Side-chain substitutions in a minibinder against Spiroplasma RimP

The starting design is a 63-residue minibinder that lays its fourth strand alongside a strand of the ribosome maturation factor RimP from Spiroplasma. All structures and binding effects described here are computed predictions, not laboratory measurements.

Target sequence: MSLEIVKNNYLDKVKEIVNECEFSLYEINIVNDFESTVLQVLVENKDFSKKNIDFDSLIKANEKLSVLLDNINELKDPYILEVGSAGAERVVKSKDLLINSIGSFFYLKVIEPIESFNEFSATLNDYKNDEFSFNFFIKGRPKKVNLKWEAIEFIRFAVKF

Starting binder sequence: MTRVERVIRENLPGFILTLVLERVDEKGNITDFWADDDDPDRYFVFVVVPNGEVFPSIRLVKH

In silico complex, binder last:
């Protein structure tokens, strides 16, 4: 029986367990890595004001998920249980997360082009009057754009070099 | 392959070695990992991005 049973039949239990550890479930992936199959449980902080993932809480989540999975009789083949951060370039899945991320760097795509640009990387400077203020540079000159959440087609965190 | 990468490859499960090797060379990300002293089936993995942020994960071998 494949690990897909976890995504298909145990999703709510996984969400419950990571929530008990103060995480929100970001994504469950099943990947093949060399000779091993990996059940990858990616999480982010439930409290959007927290920047860092607490390592002891990840250990606890890994242990609790291990107990859940041990009780799934259909899982008889060896695999790797991974519980970890959704990463440096995770998608911003909610407006509330973005509101709580002032000062962070992002890659965005916008629904309606701004001066012929429909994608750019920018720092979130402020949120007021239900608009997000993004700062970026064009040839060393600072630029600013104000966007409502609904004007953003796609947004993810990005690593500023 | 560095001497450190070879020693790791020869002493840890292949899934850990593959993860480390793939991340060393792309965008300046550095992957560090340690075996759990208390559980031989558990490994702690840390990815450090160029700005110094750390993204942890835990891998556990399920038999």
């Amino acid at each position: 029986m494949s690990l897909e049973i976890v995504k298909n039949n145990y999703l709510d239990k996984v969400k419950e367990i990571v929530n008990e550890c103060e995480f929100s479930l970001y994504e469950i992936n099943i990947v093949n890595d060399f000779e091993s199959t990996v059940l990858q449980v990616l999480v982010e902080n439930k409290d959007f004001s927290k920047k860092n993932i607490d390592f002891d809480s990840l250990i606890k989540a890994n242990e609790k998920l291990s107990v859940l999975l041990d009780n799934i009789n259909e899982l008889k083949d060896p695999y790797i249980l991974e519980v970890g951060s959704a990463g440096a370039e995770r998608v911003v899945k909610s407006k509330d997360l973005l509101i709580n991320s002032i000062g962070s760097f992002f890659y965005l795509k916008v629904i309606e082009p701004i001066e012929s640009f429909n994608e750019f990387s920018a720092t979130l400077n402020d949120y007021k009057n239900d608009e997000f203020s993004f700062n970026f540079f064009i040839k060393g000159r600072p630029k600013k754009v104000n966007l409502k959440w609904e004007a953003i087609e796609f947004i993810r965190f990005a690593v500023k070099f | 392959m560095t001497r450190v990468e070879r020693v790791i490859r020869e002493n840890l499960p292949g899934f850990i070695l593959t993860l480390v090797l793939e991340r060393v060379d792309e965008k300046g990300n550095i992957t560090d990992f340690w075996a759990d002293d208390d559980d031989p089936d558990r490994y702690f993995v840390f990815v450090v991005v160029p700005n110094g942020e750390v993204f942890p994960s835990i891998r556990l071998v399920k038999h």

Binder residues Pro56, Ile58, Leu60 and Lys62 form backbone hydrogen bonds with target Ser85, Val83, Leu81 and Tyr79, respectively. On one side of this pairing, binder side chains meet a target helix carrying Phe55, Leu58 and Ile59; on the other, they meet target Val38, Ile80 and Glu82. Each candidate is made from the best design so far, initially the starting design, and compared with it. Substitutions are always in the binder.

The first candidate has asparagine in place of Lys27 and proline in place of Lys62. Lys27 only grazes the target, whereas Lys62 pairs with target Tyr79, hydrogen-bonds to Ser66 and forms a salt bridge with Asp70. The change is predicted to weaken binding greatly, and no reliable bound arrangement emerges. Proline lacks both a backbone amide hydrogen and a positive charge, which makes it the likelier cause, although the substitutions are not separated.

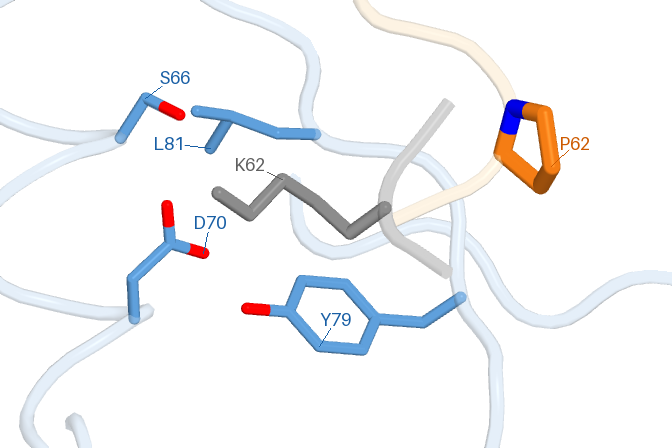
Proline in place of Lys62, with the old side chain gray, the new one orange, and target Ser66, Asp70, Tyr79 and Leu81 blue. Dashes in these pictures mark polar contacts in a single prediction; the discussion ignores those that don't recur across predictions.

The next candidate puts tyrosine in place of Pro56, which nestles against target Ile53, Phe55 and Leu58. This is expected to reduce affinity sharply. The binder shifts, and Tyr56 lies against target Glu82 and Gly84 without the backbone bond to Ser85. The aromatic ring is probably too large for the space proline fills.

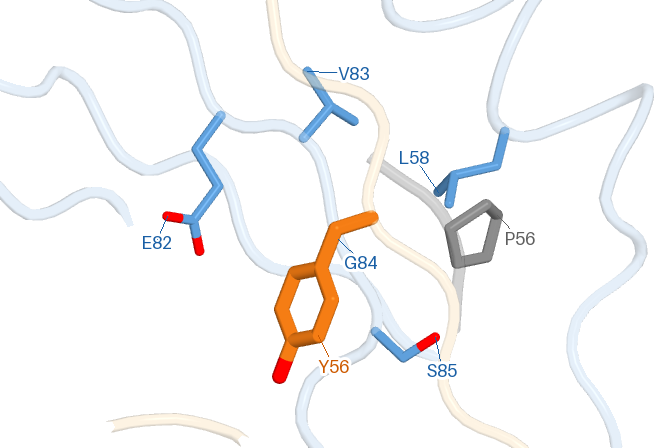
Tyrosine in place of Pro56, with target Leu58, Glu82, Gly84 and Ser85.

Isoleucine in place of Pro50 comes together with valine in place of Ile58. Pro50, in a loop, brushes target Val159, while Ile58 rests on target Phe55, Leu58, Ile59 and Asn62. The pair is predicted to be strongly deleterious. Ile50 gains contact with Val159, but the binder moves, and neither Val58 nor binder Phe44 reaches target Phe55. The shorter side chain, an altered loop or both could be responsible.

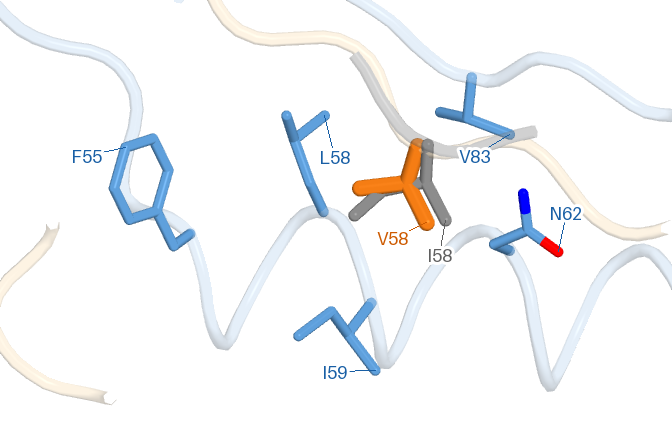
Valine in place of Ile58, with target Phe55, Leu58, Ile59, Asn62 and Val83.

Another candidate has leucine in place of Arg59, which forms salt bridges with target Asp33 and Glu82 and lies across Val38 and Ile80. The substitution is predicted to be neutral and is not kept. Leu59 touches Ile80 and Glu82 without any charge pairing, suggesting that the salt bridges add little net benefit or that nonpolar contact can replace them.

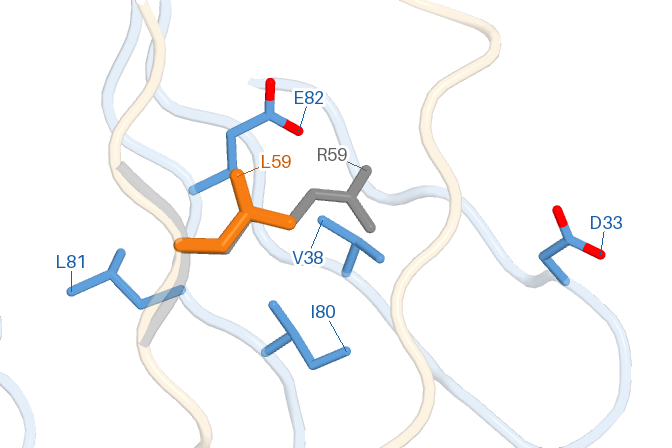
Leucine in place of Arg59, with target Asp33, Val38, Ile80 and Glu82.

Histidine in place of Ser57 alters a nearby strand residue that touches target Glu82. Affinity is expected to stay about the same, so serine remains. His57 adds a hydrogen bond to Glu82 and contact with target Gly84, but such a bond may do little more than replace one made with water.

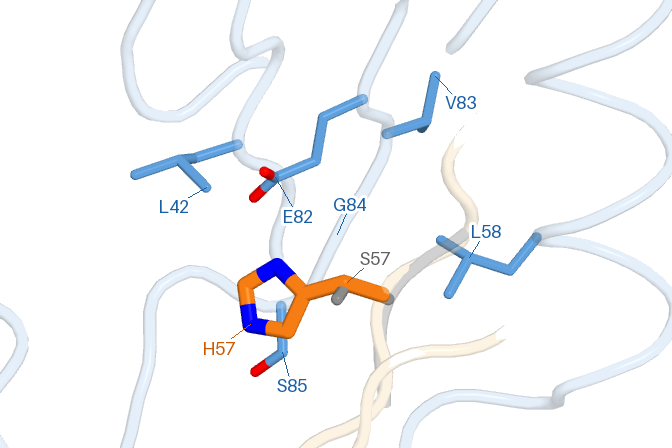
Histidine in place of Ser57, with target Glu82, Val83, Gly84 and Ser85.

On the binder's third strand, histidine in place of Arg42 accompanies leucine in place of Phe44. Arg42 hydrogen-bonds to target Asn62 and forms a salt bridge with Glu63; Phe44 covers target Phe55 and Ile59. Together the substitutions are predicted to weaken binding. His42 scarcely reaches Asn62, and Leu44 has no lasting target contact. Both polar and nonpolar links to the helix are lost, and this candidate alone cannot show which matter.

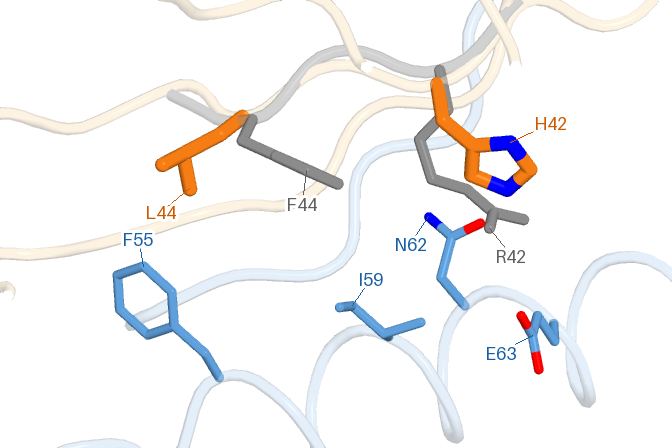
Histidine in place of Arg42 and leucine in place of Phe44, with target Phe55, Ile59, Asn62 and Glu63.

The following candidate has phenylalanine in place of Pro56, the residue seated against target Ile53, Phe55 and Leu58. It is expected to reduce affinity greatly, and the binder cannot be placed with confidence. Since tyrosine fares similarly, the problem is probably ring bulk or the loss of proline's backbone constraint, rather than tyrosine's hydroxyl.

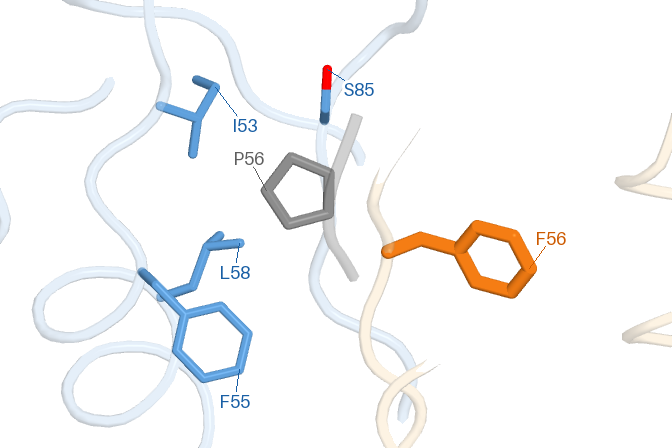
Phenylalanine in place of Pro56, with target Ile53, Phe55, Leu58 and Ser85.

Leucine in place of Phe44 is now tried alone, changing the ring that covers target Phe55 and Ile59. This is predicted to be deleterious. Leu44 again makes no steady contact, although binder Leu12 now meets target Phe55. The substitution thus carries a cost even with Arg42 present, probably because leucine, though hydrophobic, lacks the ring's reach.

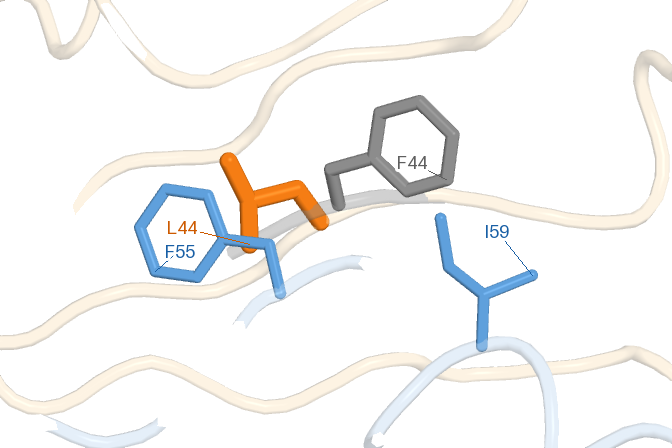
Leucine in place of Phe44, with target Phe55 and Ile59.

The next candidate combines leucine in place of Gly14 with aspartate in place of the binder's own Phe55. Gly14 skims target Phe34, and binder Phe55 lies over target Ser85, Gly87 and Ala88. The combination is predicted to be neutral and is set aside. Leu14 only grazes target Glu35, while Asp55 stays against Gly87 and Ala88 and hydrogen-bonds to the Ala88 backbone. That bond may offset the missing ring.

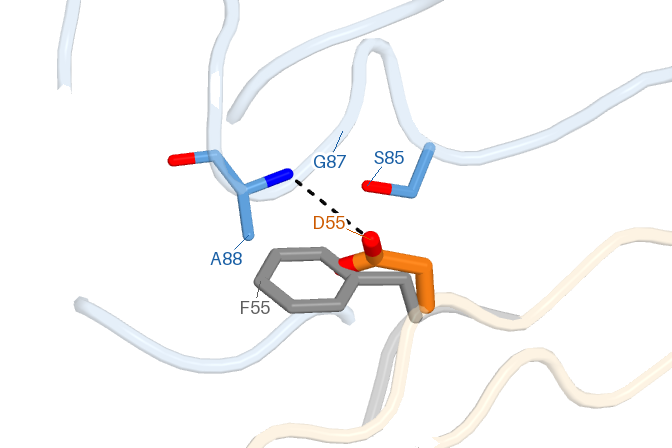
Aspartate in place of binder Phe55, with target Ser85, Gly87 and Ala88.

Valine in place of Thr18 is paired with tyrosine in place of binder Phe55. Thr18 touches target Asp33 and Phe34, and the phenylalanine touches target Ser85, Gly87 and Ala88. This candidate is expected to reduce affinity. Tyr55 preserves the ring's contacts, whereas Val18 loses steady contact with the target. That points tentatively to position 18, though a cost from tyrosine's hydroxyl cannot be excluded.

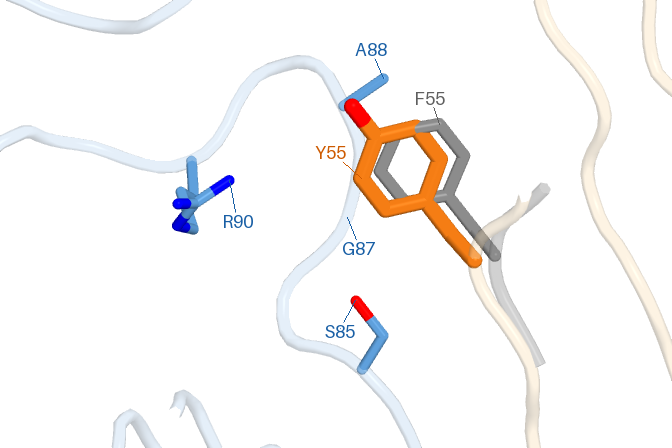
Tyrosine in place of binder Phe55, with target Ser85, Gly87, Ala88 and Arg90.

Another candidate carries glutamate in place of Pro50, at the edge of target Val159, and valine in place of Pro56, against target Ile53, Phe55 and Leu58. It is predicted to weaken binding severely, and no dependable complex results. Removing both prolines may loosen the loop and the strand that follows it, but their separate shares are unknown.

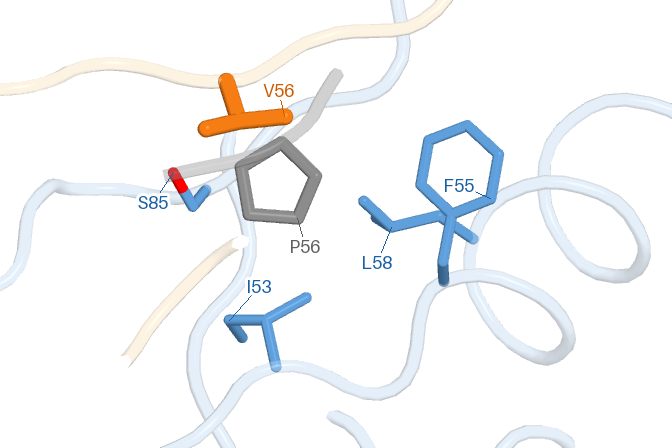
Valine in place of Pro56, with target Ile53, Phe55, Leu58 and Ser85.

Tryptophan in place of Arg59 changes the residue that bridges target Asp33 and Glu82 and covers Val38 and Ile80. The substitution is predicted to strengthen binding, and this candidate becomes the best design so far. Trp59 gives up the salt bridges but lies across Val38, Ile80 and Glu82. Leucine does not reach Val38, so the broad indole ring probably helps by covering more of this partly nonpolar sheet surface.

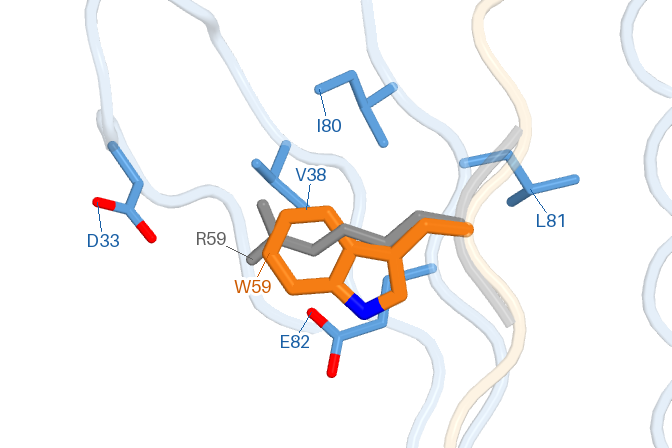
Tryptophan in place of Arg59, with target Asp33, Val38, Ile80 and Glu82.

With Trp59 carried forward, the next candidate has methionine in place of Pro50, which now rests on target Val159. This is predicted to be strongly deleterious. Met50 still touches Val159, but the binder shifts: its Phe44 leaves target Ile59 and its Phe46 leaves target Phe55. Proline probably matters here for the shape of the loop, a reading that also fits the candidates containing Ile50 and Glu50.

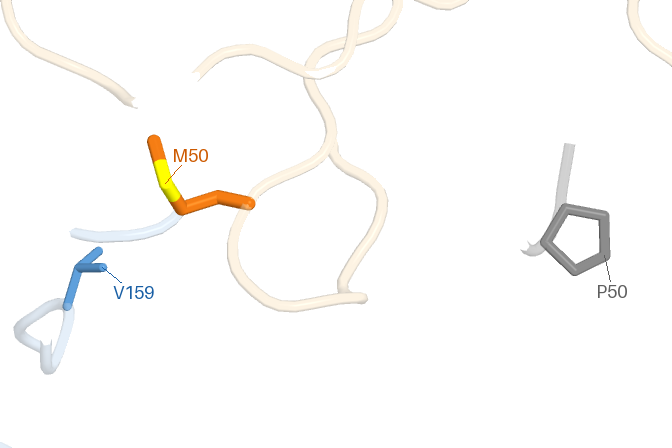
Methionine in place of Pro50, with target Val159.

Asparagine in place of Lys27 is then combined with asparagine in place of binder Phe55. In the best design so far, Lys27 forms a salt bridge with target Glu89, and the phenylalanine covers target Ser85, Gly87 and Ala88. The pair is expected to reduce affinity. The salt bridge disappears, and Asn55 hydrogen-bonds to Ser85 but loses Ala88, which aspartate retains in the earlier candidate. Either loss could account for the result.

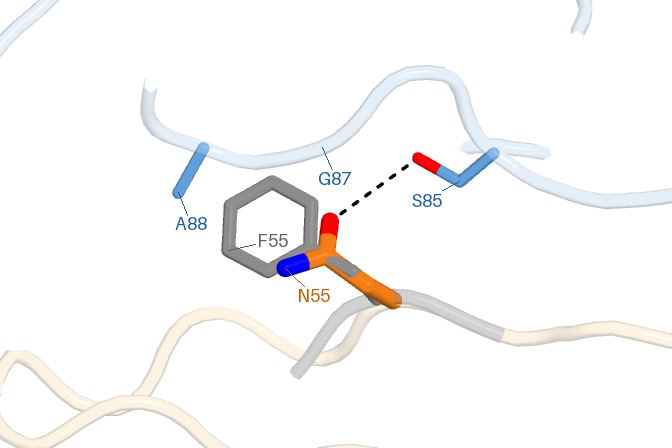
Asparagine in place of binder Phe55, with target Ser85, Gly87 and Ala88.

A further candidate has alanine in place of Arg9 and tyrosine in place of Val49. Arg9, on the binder's helix, has no lasting target contact, while Val49 touches target Val159. The change is expected to enhance affinity, and both substitutions join Trp59 in the best design so far. Tyr49 spans target Ala88 and Val159, and Ala9 stays out of the interface. Binder Ser57 and Trp59 gain hydrogen bonds to target Glu82, although Lys27 loses its salt bridge. Tyrosine's wider reach is a plausible reason, but neither substitution is tested alone.

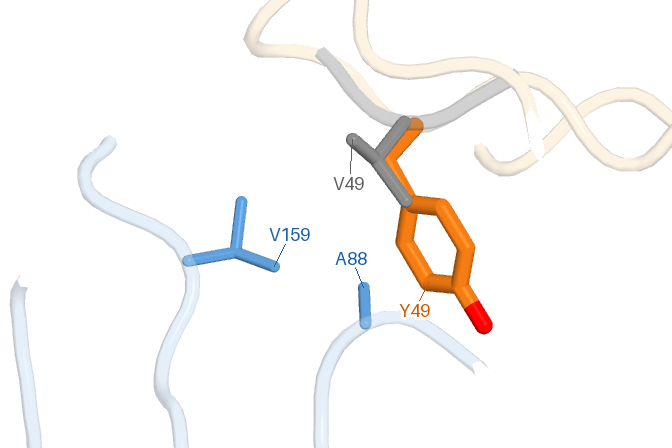
Tyrosine in place of Val49, with target Ala88 and Val159.

Histidine in place of Arg42 is next made by itself, changing the salt-bridge partner of target Glu63. It is predicted to be neutral, and arginine stays. His42 merely brushes target Asn62, so the salt bridge appears dispensable. This supports the loss of Phe44 as the main cost when both positions change together.

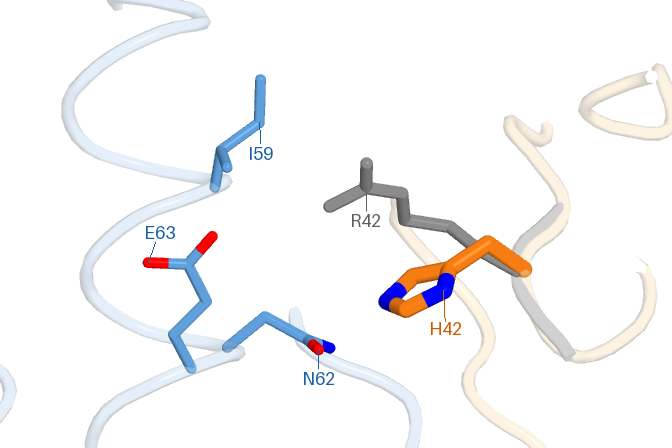
Histidine in place of Arg42, with target Ile59, Asn62 and Glu63.

Isoleucine in place of Val61 enlarges a residue that now only skims target Tyr79. Binding is predicted to be essentially unchanged, and valine is retained. Ile61 makes the same marginal contact, so its extra carbon probably buries little surface.

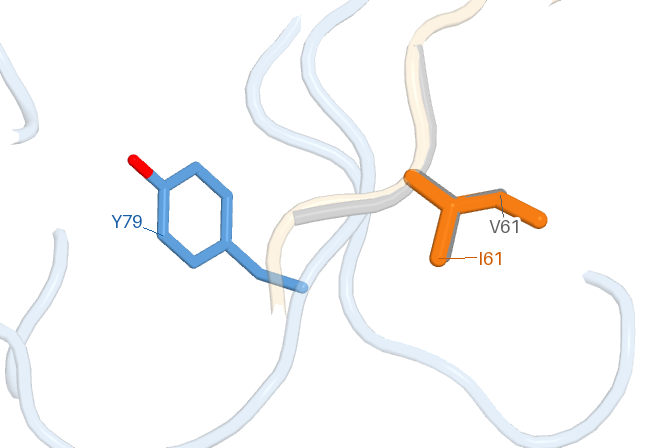
Isoleucine in place of Val61, with target Tyr79.

The best design overall has alanine in place of Arg9, tyrosine in place of Val49 and tryptophan in place of Arg59. Together these are predicted to strengthen binding greatly over the starting design, and the interface is modelled with confidence.

Final binder sequence: MTRVERVIAENLPGFILTLVLERVDEKGNITDFWADDDDPDRYFVFVVYPNGEVFPSIWLVKH

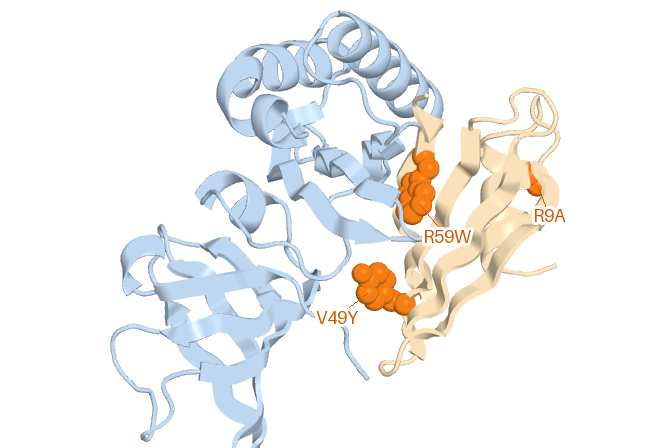
The whole final complex, with the target pale blue, the binder pale orange and the side chains that differ from the start as orange spheres.

Against this target, the predictions favor a binder strand paired with target residues 79 to 85, with well-fitted hydrophobic side chains on both faces. Toward the target helix, they favor compact Pro56 and aromatic Phe44, supported by Phe46 and Ile58. Toward the sheet, they favor a broad ring, Trp59, over target Val38, Ile80 and Glu82. Binder Tyr49, reaching target Ala88 and Val159, and binder Lys62, meeting target Ser66, Asp70 and Tyr79, also appear useful, although the evidence for these and for Ile58 comes from paired substitutions.

The predictions argue against an aromatic ring at binder position 56, a smaller side chain at 44, replacing Pro50 and, probably, proline at the end of the paired strand. They are tolerant of the substitutions tried singly at positions 42, 57 and 61. Overall, they favor preserving backbone shape and covering nonpolar surface over keeping every salt bridge.